Designing an antibody Fv against a HIT domain-containing protein

A glutamate on a β-strand sits at the heart of this site on a eukaryotic HIT domain-containing protein, offering a binder both a charged side chain and a stretch of backbone. All structures and changes in binding described here come from computation, and none has been checked by experiment.

Target sequence: MSEEPKELTLFEKIANHTIPSDMVYEDDLCCAFKDINPCAPVHIIVVPKVCDGLTQLRYMREDQEQLVGHLMRVVGIVAMQQHLEPGYRVVINDGPDAQQTVLHLHIHVIGGKKCGWPPV

Starting Fv: VH: EVQLVESGGGLVQPGRSLRLSCTASGFKFRLIYMDWVRQAPGKGLEWVAEIQSYNYSGHTEYAESVKGRFTISRDDSKSIVYLQMNSLRTEDTALYYCTRLNVIIINKIRISWFLVWGKGTTVTVSS VL: DIQMTQSPSSVSASVGDRVTITCRASQSISDLLNWYQQKPGKAPKLLIYKASTLQSGVPSRFSGSGSGTDFTLTISSLQPEDFASYFCQQSYALPFTFGGGTKVEME

Modelled complex:
Amino acid sequence: MSEEPKELTLFEKIANHTIPSDMVYEDDLCCAFKDINPCAPVHIIVVPKVCDGLTQLRYMREDQEQLVGHLMRVVGIVAMQQHLEPGYRVVINDGPDAQQTVLHLHIHVIGGKKCGWPPV
Amino acid sequence: EVQLVESGGGLVQPGRSLRLSCTASGFKFRLIYMDWVRQAPGKGLEWVAEIQSYNYSGHTEYAESVKGRFTISRDDSKSIVYLQMNSLRTEDTALYYCTRLNVIIINKIRISWFLVWGKGTTVTVSS
Amino acid sequence: DIQMTQSPSSVSASVGDRVTITCRASQSISDLLNWYQQKPGKAPKLLIYKASTLQSGVPSRFSGSGSGTDFTLTISSLQPEDFASYFCQQSYALPFTFGGGTKVEME
């Protein structure tokens, strides 16, 4: 039985090295890479390697809780490796009002400057 | 439960071939680097070969002592890693372990360790 | 290839003793050094990775230290289940290489 190919998301293609990126972290579950259009001196995107229906935070299944917990741990690791001891902002965009354009859960890590307030 | 189970070992004469298999369960095999490590009787551990996940095009690496004779491969649909061993020599006699290699890359530095080991399968090369 | 020299080759100890095992690399390997335990007839088991990070489920009496070329595994108070062989392994470069092992045996 042949596997029917599924169209990979942009972030799945980055995660499997089909599309080049400036990758700063990688393990067997996730990777993190620099945004090509950064909004701050440090702007990193953390993603699970496999989307597995996790297009948005709203679709997280109970069996994906450990994965998402791991992603948040990696956010902290990456932030410290990027020298964000003074602080950083973590953003997950869900849906059109948040201007989500890639339907693959991704976490923004933003820092290296004083972030604006209010957070929008 | 995470498990690695090797098979295919045995007694063979020098110059012959064997194929080892390692069946993996309990994890997403297709995302994982897999390695073979061997241990000669009463001796230390020797890394033999590695195959990357096909997410990295399945790149392979070999110890110099086995390069050209051994081939590592994987079948992700069956969660099996193979080691094809050709032109066997007496110095290849060892207990062969299948291992799961955990790999973290941070700031382009590769950090890795052998997280899970099988029980091993014995290869004896003797005339 | 990076040679890993492990000492001592064996140590006789009693339950409750502090045991120290050293591993030296032939060149700097940063902190990319792992420690494994192997009991007779069993596969190796990971204890410590990246010189000092304790693997989940490993008792806190095990600790690792070092960077560059010199590394130490310490068992602060030896327990009966700790009589085993211990191996270091560098993960800095392929080929991965192991120390020759240290056998910790009952006095």
């Amino acid at each position: 039985m042949s596997e029917e190919p599924k169209e990979l998301t942009l972030f799945e293609k980055i995660a499997n090295h089909t599309i080049p990126s400036d990758m700063v972290y990688e393990d067997d579950l996730c990777c993190a890479f620099k945004d090509i259009n950064p909004c701050a001196p440090v702007h990193i995107i953390v993603v699970p390697k496999v989307c597995d229906g996790l297009t948005q935070l709203r679709y997280m299944r109970e069996d994906q809780e450990q994965l998402v917990g791991h992603l948040m741990r990696v956010v902290g690791i990456v932030a410290m490796q990027q020298h964000l001891e003074p602080g950083y902002r973590v953003v997950i965009n869900d849906g059109p009002d948040a201007q989500q354009t890639v339907l693959h859960l991704h976490i923004h890590v933003i820092g290296g400057k004083k972030c604006g307030w209010p957070p929008v | 439960e995470v498990q690695l189970v090797e098979s295919g070992g045995g007694l063979v004469q020098p110059g012959r071939s064997l194929r080892l298999s390692c069946t993996a369960s309990g994890f997403k095999f297709r995302l994982i680097y897999m390695d073979w490590v061997r241990q000669a009787p009463g001796k230390g551990l020797e890394w033999v070969a590695e195959i990357q996940s096909y997410n990295y095009s399945g790149h392979t690496e070999y110890a110099e002592s086995v390069k050209g004779r051994f081939t590592i491969s994987r079948d992700d649909s069956k969660s099996i890693v193979y080691l094809q061993m050709n032109s066997l020599r007496t110095e290849d006699t060892a207990l062969y372990y299948c291992t799961r290699l955990n790999v973290i890359i941070i700031n382009k530095i590769r950090i890795s360790w052998f997280l899970v080991w099988g029980k091993g399968t014995t290869v004896t090369v003797s005339s | 290839d990076i040679q890993m020299t492990q000492s001592p080759s064996s140590v006789s100890a009693s339950v409750g003793d502090r045991v120290t095992i050293t591993c030296r690399a032939s060149q700097s390997i940063s902190d990319l050094l792992n420690w494994y335990q192997q009991k007779p007839g069993k596969a190796p088991k990971l204890l410590i990775y990246k010189a000092s990070t304790l693997q989940s489920g490993v008792p806190s009496r095990f600790s690792g230290s070092g960077s560059g070329t010199d590394f130490t595994l310490t068992i602060s108070s030896l327990q009966p289940e700790d009589f085993a062989s211990y191996f270091c392994q560098q993960s800095y470069a392929l080929p991965f290489t192991f120390g020759g092992g240290t056998k910790v045996e009952m006095e």

Residues are numbered sequentially along each chain, and those of the binder always carry VH or VL. The glutamate is target E26. At the start, CDR-H3 lies along its strand, with backbone hydrogen bonds joining VH I105 to target E26 and VH N107 to target V24. CDR-H2 also reaches E26, along with target N16, H17 and K49, while CDR-H1 meets target D28, V50 and D52. Each variant makes one replacement in the best design so far and is judged against it.

1. What happens with VH I105G, in CDR-H3? Prediction: computed binding goes down sharply. The isoleucine rests against target E26 while their backbones hydrogen-bond, but with glycine the Fv cannot be placed reliably on the target. Glycine has no side chain and makes a backbone more flexible, so it probably unsettles the pairing with the strand. Isoleucine stays.

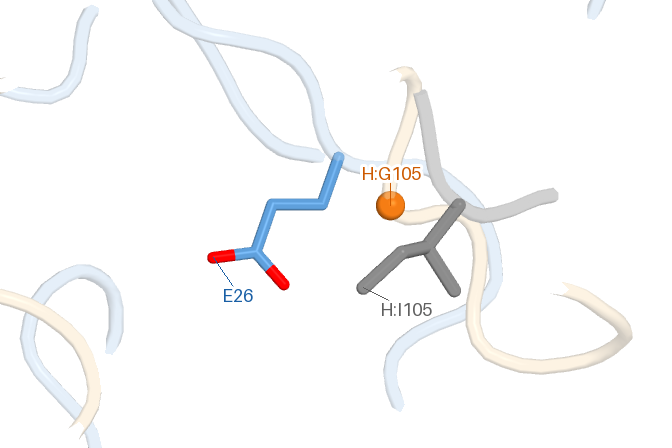
VH I105G is laid onto the earlier design's pose beside target E26, with the old residue in gray, the new one in orange and the target in blue. Each close-up shows one of several predicted models, with close polar atoms joined by dashes; a bond that most other predictions lack is treated as absent in the text.

2. How does VH Y56R, in CDR-H2, fare? Prediction: the variant is a better predicted binder and becomes the best design so far. Tyrosine lies against target H17 and E26 and hydrogen-bonds to E26 and K49. Arginine keeps the contact with H17, adds a hydrogen bond to it and forms a salt bridge with E26. Nearby, VH N55 gains hydrogen bonds to target E26 and the backbone of A15, while VH K28 loses its salt bridge with target D52. A positive charge seems to suit the glutamate better than a neutral hydroxyl does.

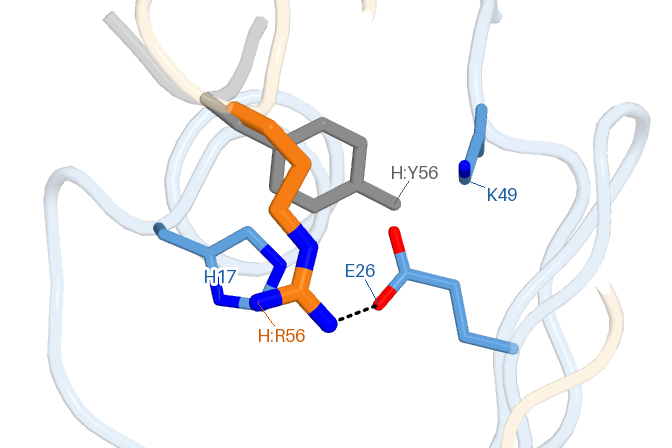
VH Y56R is shown with target H17, E26 and K49.

3. What does VH I32V do in CDR-H1? Prediction: computed binding is about the same, and isoleucine is retained. Valine, one carbon smaller, leans on target D28 just as isoleucine does, so that carbon appears to add little. The salt bridge from VH K28 to target D52 returns without an evident benefit.

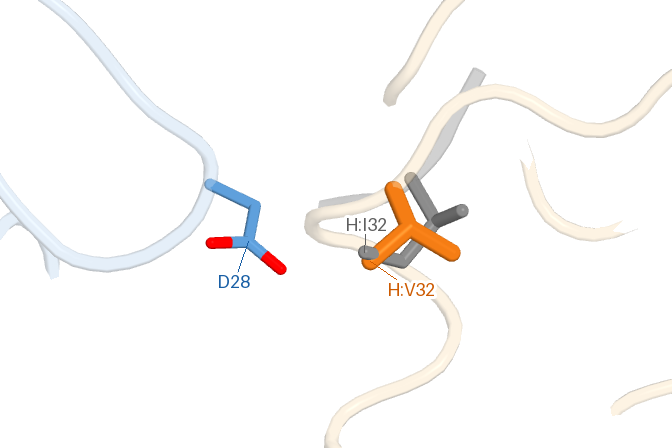
VH I32V is shown beside target D28.

4. What follows from VH V103K, in CDR-H3? Prediction: this variant scores far below the best design so far and is set aside. Valine only grazes target E26, D27 and D28. Such acidic neighbours might seem to invite a lysine, yet the variant has no dependable modelled arrangement on the target, so its contacts cannot supply a reason. Perhaps the compact, branched valine supports the shape of the loop in a way that a long, charged side chain cannot.

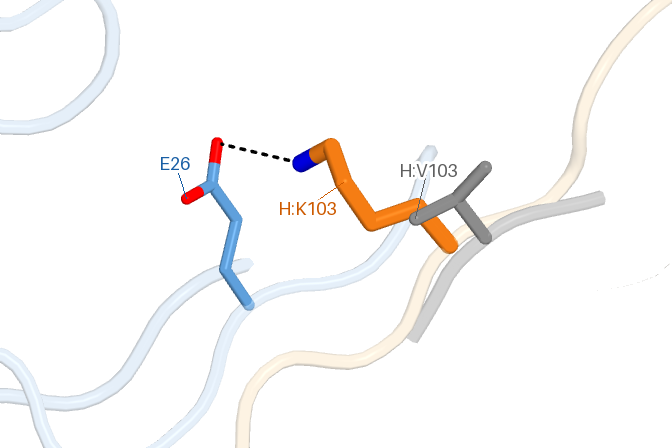
VH V103K is shown near target E26.

5. Back in CDR-H1, what about VH I32L? Prediction: there is no clear change in computed binding, so isoleucine stays. Leucine branches farther from the backbone and only brushes target D28, where isoleucine sits snugly. Taken with the valine result, this suggests that a hydrocarbon contact with this aspartate contributes little.

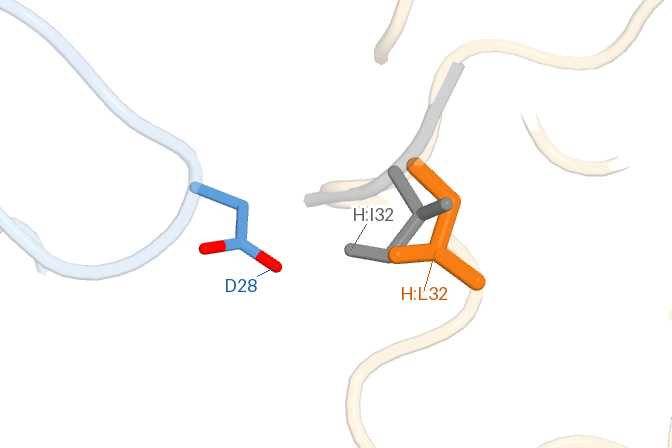
VH I32L is shown beside target D28.

6. Where does VH N102G, in CDR-H3, leave the design? Prediction: it scores about level with the best design so far and is not carried forward. Asparagine makes only glancing contact with target D28, and glycine makes no lasting contact with the target. The amide apparently does little for the interface, so there is little to lose.

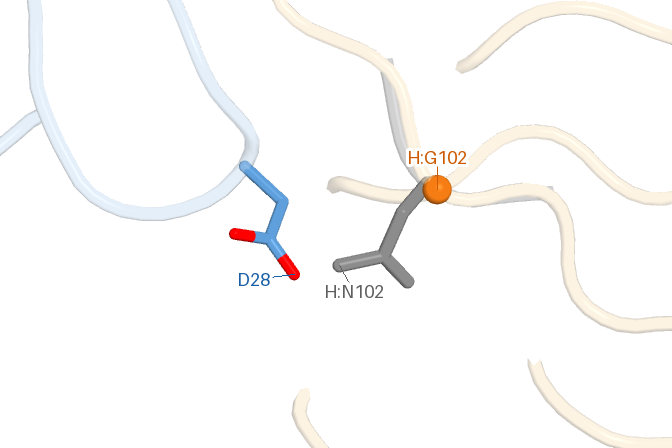
VH N102G is shown with target D28.

7. What is the effect of VH I106T, farther along CDR-H3? Prediction: the replacement is expected to diminish binding, and isoleucine remains. Isoleucine nestles against target Y25 on the strand and Q81 on a helix. Threonine hydrogen-bonds to Q81 but gives up that packing, and the return of the salt bridge between VH K28 and target D52 does not make up the difference. The likely cost is the loss of nonpolar surface against the tyrosine ring.

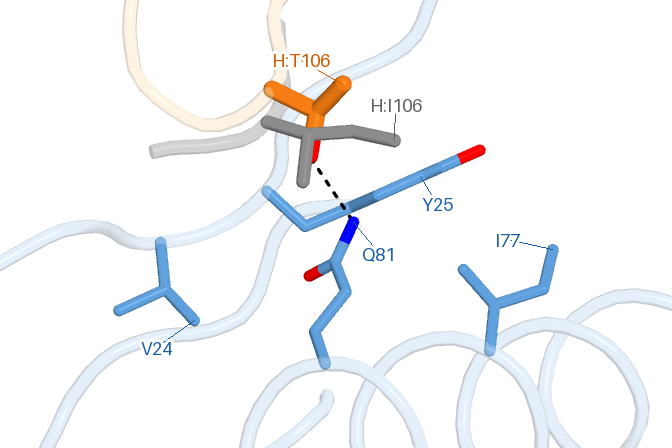
VH I106T is shown among target V24, Y25, I77 and Q81.

8. How does its neighbour respond, in VH N107W? Prediction: computed binding goes down, so asparagine is kept. Tryptophan preserves the backbone hydrogen bond with target V24 and adds packing against V24, K34, Q81 and Q82. These contacts do not explain the decline. Covering polar side chains with a large ring may carry a cost, and a wider footprint need not be a more favorable one.

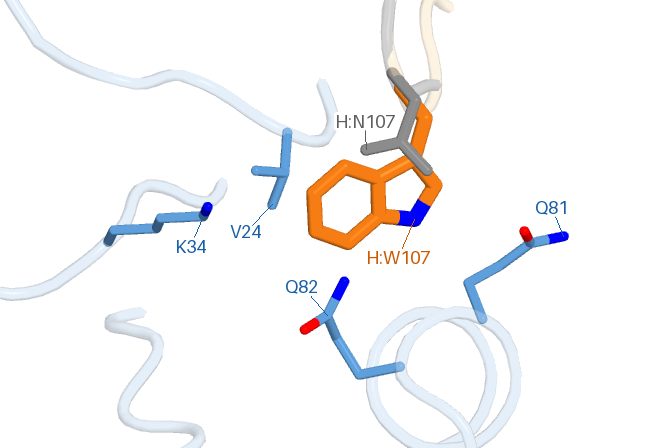
VH N107W is shown with target V24, K34, Q81 and Q82.

9. What comes of VH R56S, in CDR-H2? Prediction: the variant is a poorer predicted binder, and arginine stays. Serine merely skims target N16, H17 and E26, losing arginine's salt bridge with E26 and its packing and hydrogen bond with H17. VH N55 also loses its hydrogen bonds to target A15 and E26. Since those bonds arrive and leave with arginine, it seems to help position its neighbour as well as supplying reach and charge.

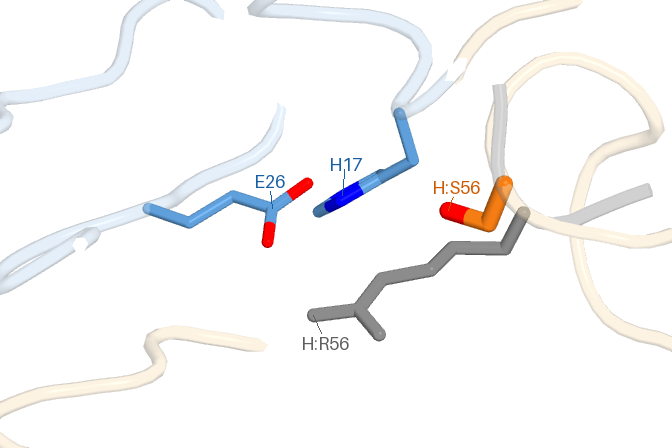
VH R56S is shown with target H17 and E26.

10. What should we expect from VH I106W, in CDR-H3? Prediction: it scores below the best design so far and is dropped. Like isoleucine, tryptophan lies against target Y25 and Q81, and it also reaches I77, while VH R30 gains contact with target V50. No lost contact accounts for the result. The double ring may be too bulky to sit comfortably between strand and helix.

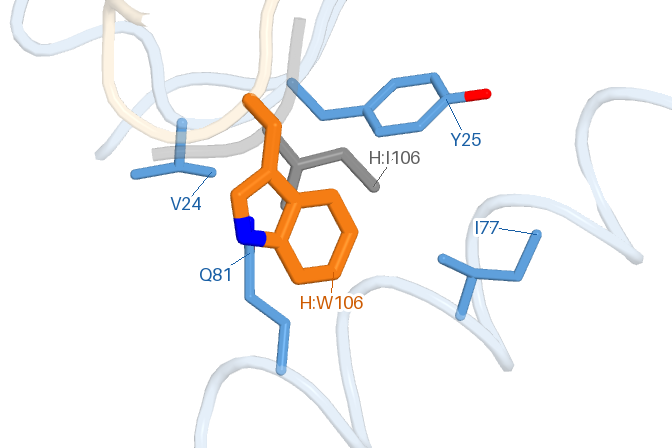
VH I106W is shown among target V24, Y25, I77 and Q81.

11. How does CDR-H2 take VH N55P? Prediction: computed binding falls steeply, and the replacement is not kept. Asparagine rests on target N16 and hydrogen-bonds to E26 and the backbone of A15. With proline, the placement of the Fv is too uncertain to describe. Proline cannot donate a hydrogen bond and restricts the backbone, so it may distort the loop that also presents VH R56.

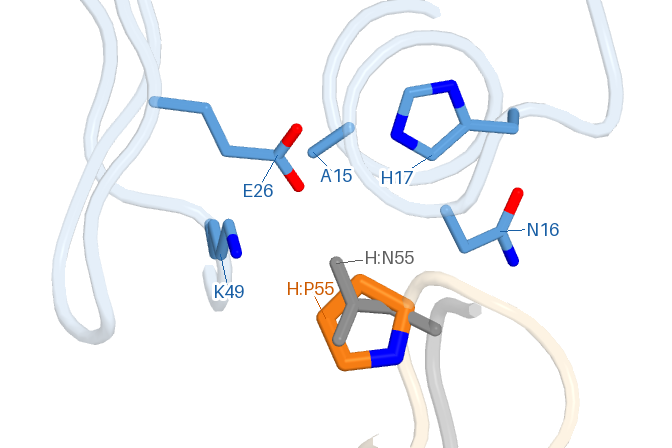
VH N55P is shown with target A15, N16, H17, E26 and K49.

12. What happens with VH N102K, in CDR-H3? Prediction: the replacement is predicted to boost binding, and it joins VH R56 in the best design so far. Where asparagine hardly reaches target D28, lysine lies against it and forms a salt bridge. Length and positive charge probably explain the gain, since neither asparagine nor glycine offers them. A position that loses nothing when its side chain is removed can still have something to gain.

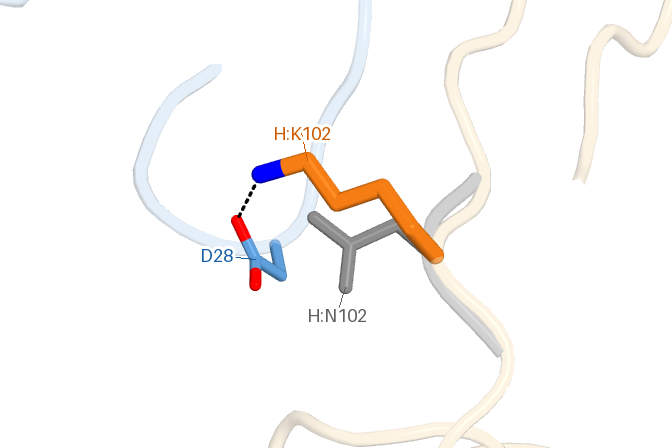
VH N102K is shown with target D28.

13. Where does VH I106Y, in the same loop, rank? Prediction: computed binding is essentially unchanged, so isoleucine is retained. Tyrosine keeps the packing against target Y25 and Q81 and extends it to I77. In addition, VH N107 gains a hydrogen bond to target Q81 and VH K108 a salt bridge with target D22, with no net advantage. The position seems to accept side chains that cover Y25, provided they are less bulky than tryptophan.

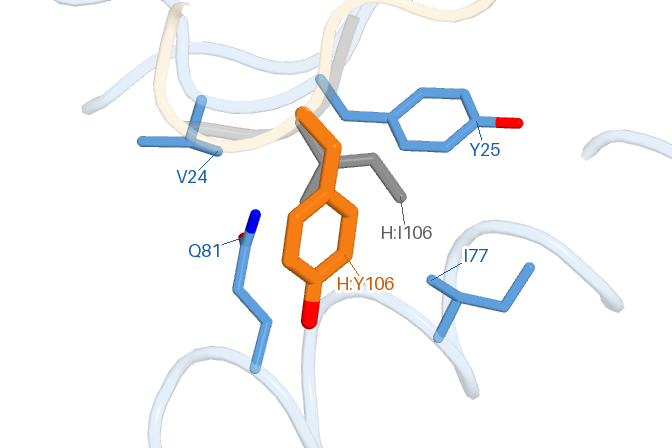
VH I106Y is shown among target V24, Y25, I77 and Q81.

14. What does VL F96P do in CDR-L3? Prediction: the variant scores much like the best design so far, and phenylalanine stays. Neither residue keeps up any contact with the target. That probably explains why so drastic a chemical change has little effect on the modelled interface, though it says nothing about the stability of the Fv itself.

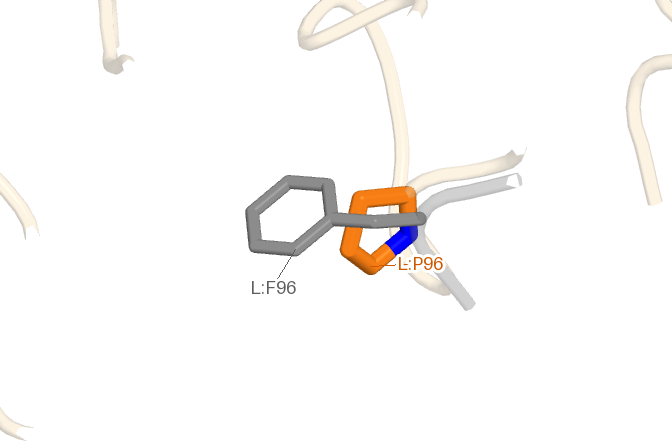
VL F96P is shown with no target residue close enough to be drawn.

15. Returning to CDR-H2, how does VH N55T fare? Prediction: computed binding goes up, making this the best design so far. Threonine stays against target N16 but trades asparagine's hydrogen bonds to A15 and E26 for one to K49. The contacts alone do not show why the trade pays. Unlike proline, threonine offers a hydroxyl and keeps its backbone NH, and it may fit this spot while leaving target E26 to VH R56.

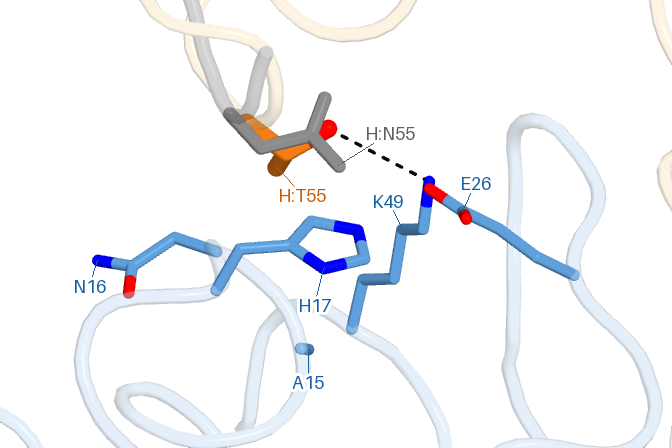
VH N55T is shown with target A15, N16, H17, E26 and K49.

16. What is the effect of VH I104V, in CDR-H3? Prediction: computed binding holds about steady, and isoleucine remains. Both side chains sit against target Y25. Both are also nonpolar and β-branched, a shape well suited to an extended backbone, so valine probably preserves what matters here.

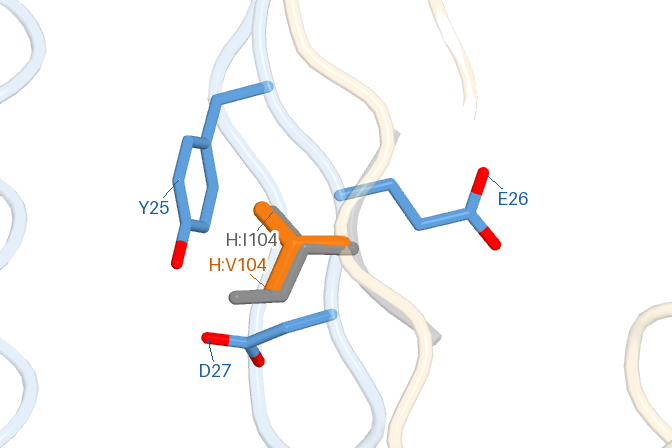
VH I104V is shown with target Y25, E26 and D27.

17. What follows from VH R100K, at the base of CDR-H3? Prediction: the variant is a comparable predicted binder, and arginine is kept. Arginine forms a salt bridge with target D28, whereas lysine has no persistent contact with the target. The loss may matter little because VH K102 already pairs with that aspartate.

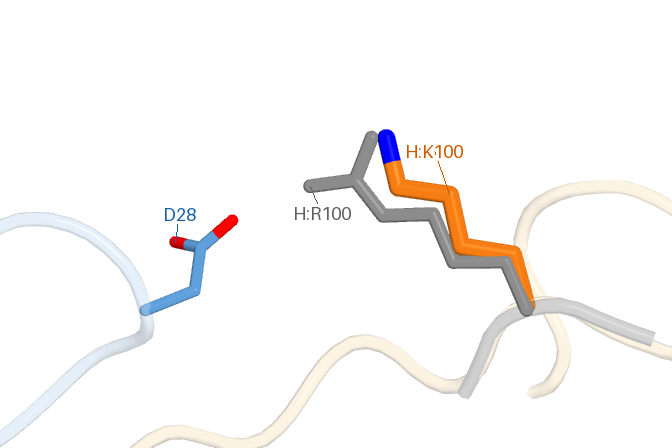
VH R100K is shown with target D28.

The best design overall carries VH Y56R, VH N102K and VH N55T. It is a far better predicted binder than the start, and its interface is modelled with confidence.

Final Fv: VH: EVQLVESGGGLVQPGRSLRLSCTASGFKFRLIYMDWVRQAPGKGLEWVAEIQSYTRSGHTEYAESVKGRFTISRDDSKSIVYLQMNSLRTEDTALYYCTRLKVIIINKIRISWFLVWGKGTTVTVSS VL: DIQMTQSPSSVSASVGDRVTITCRASQSISDLLNWYQQKPGKAPKLLIYKASTLQSGVPSRFSGSGSGTDFTLTISSLQPEDFASYFCQQSYALPFTFGGGTKVEME

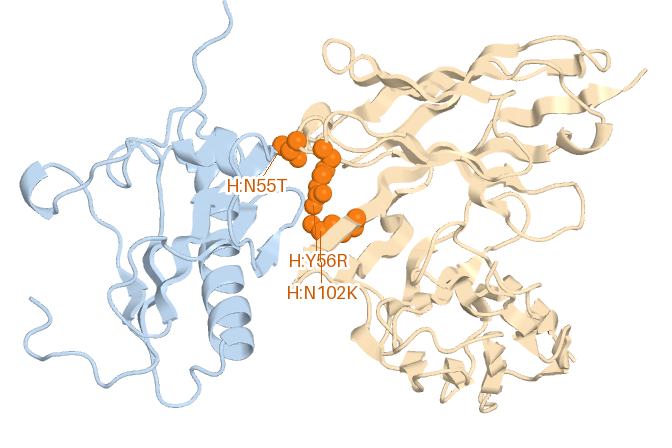
The whole final complex is shown with the target in pale blue, the binder in pale orange and the side chains that differ from the start as orange spheres.

What, then, does this target want from a binder? The predictions favor a CDR-H3 that pairs with the target's strand, through the backbones of VH I105 and VH N107 opposite target E26 and V24. Nonpolar surface should cover target Y25, with isoleucine or valine at VH 104 and isoleucine or tyrosine at VH 106.

They also favor long, positive side chains at particular places: arginine at VH 56 for target E26 and H17, and lysine at VH 102 for target D28. At VH 55, the small, polar threonine does best, meeting target N16 and K49. VH K28 and VH L31 complete the final interface at target D52 and V50, while VH 32, VH 100 and VL 96 tolerate the replacements tried.

The predictions weigh most heavily against glycine at VH 105, lysine at VH 103 and proline at VH 55, all of which may disturb loop shape. They also disfavor short polar side chains at VH 56 and VH 106, and tryptophan at VH 106 or VH 107, despite the extra surface it touches.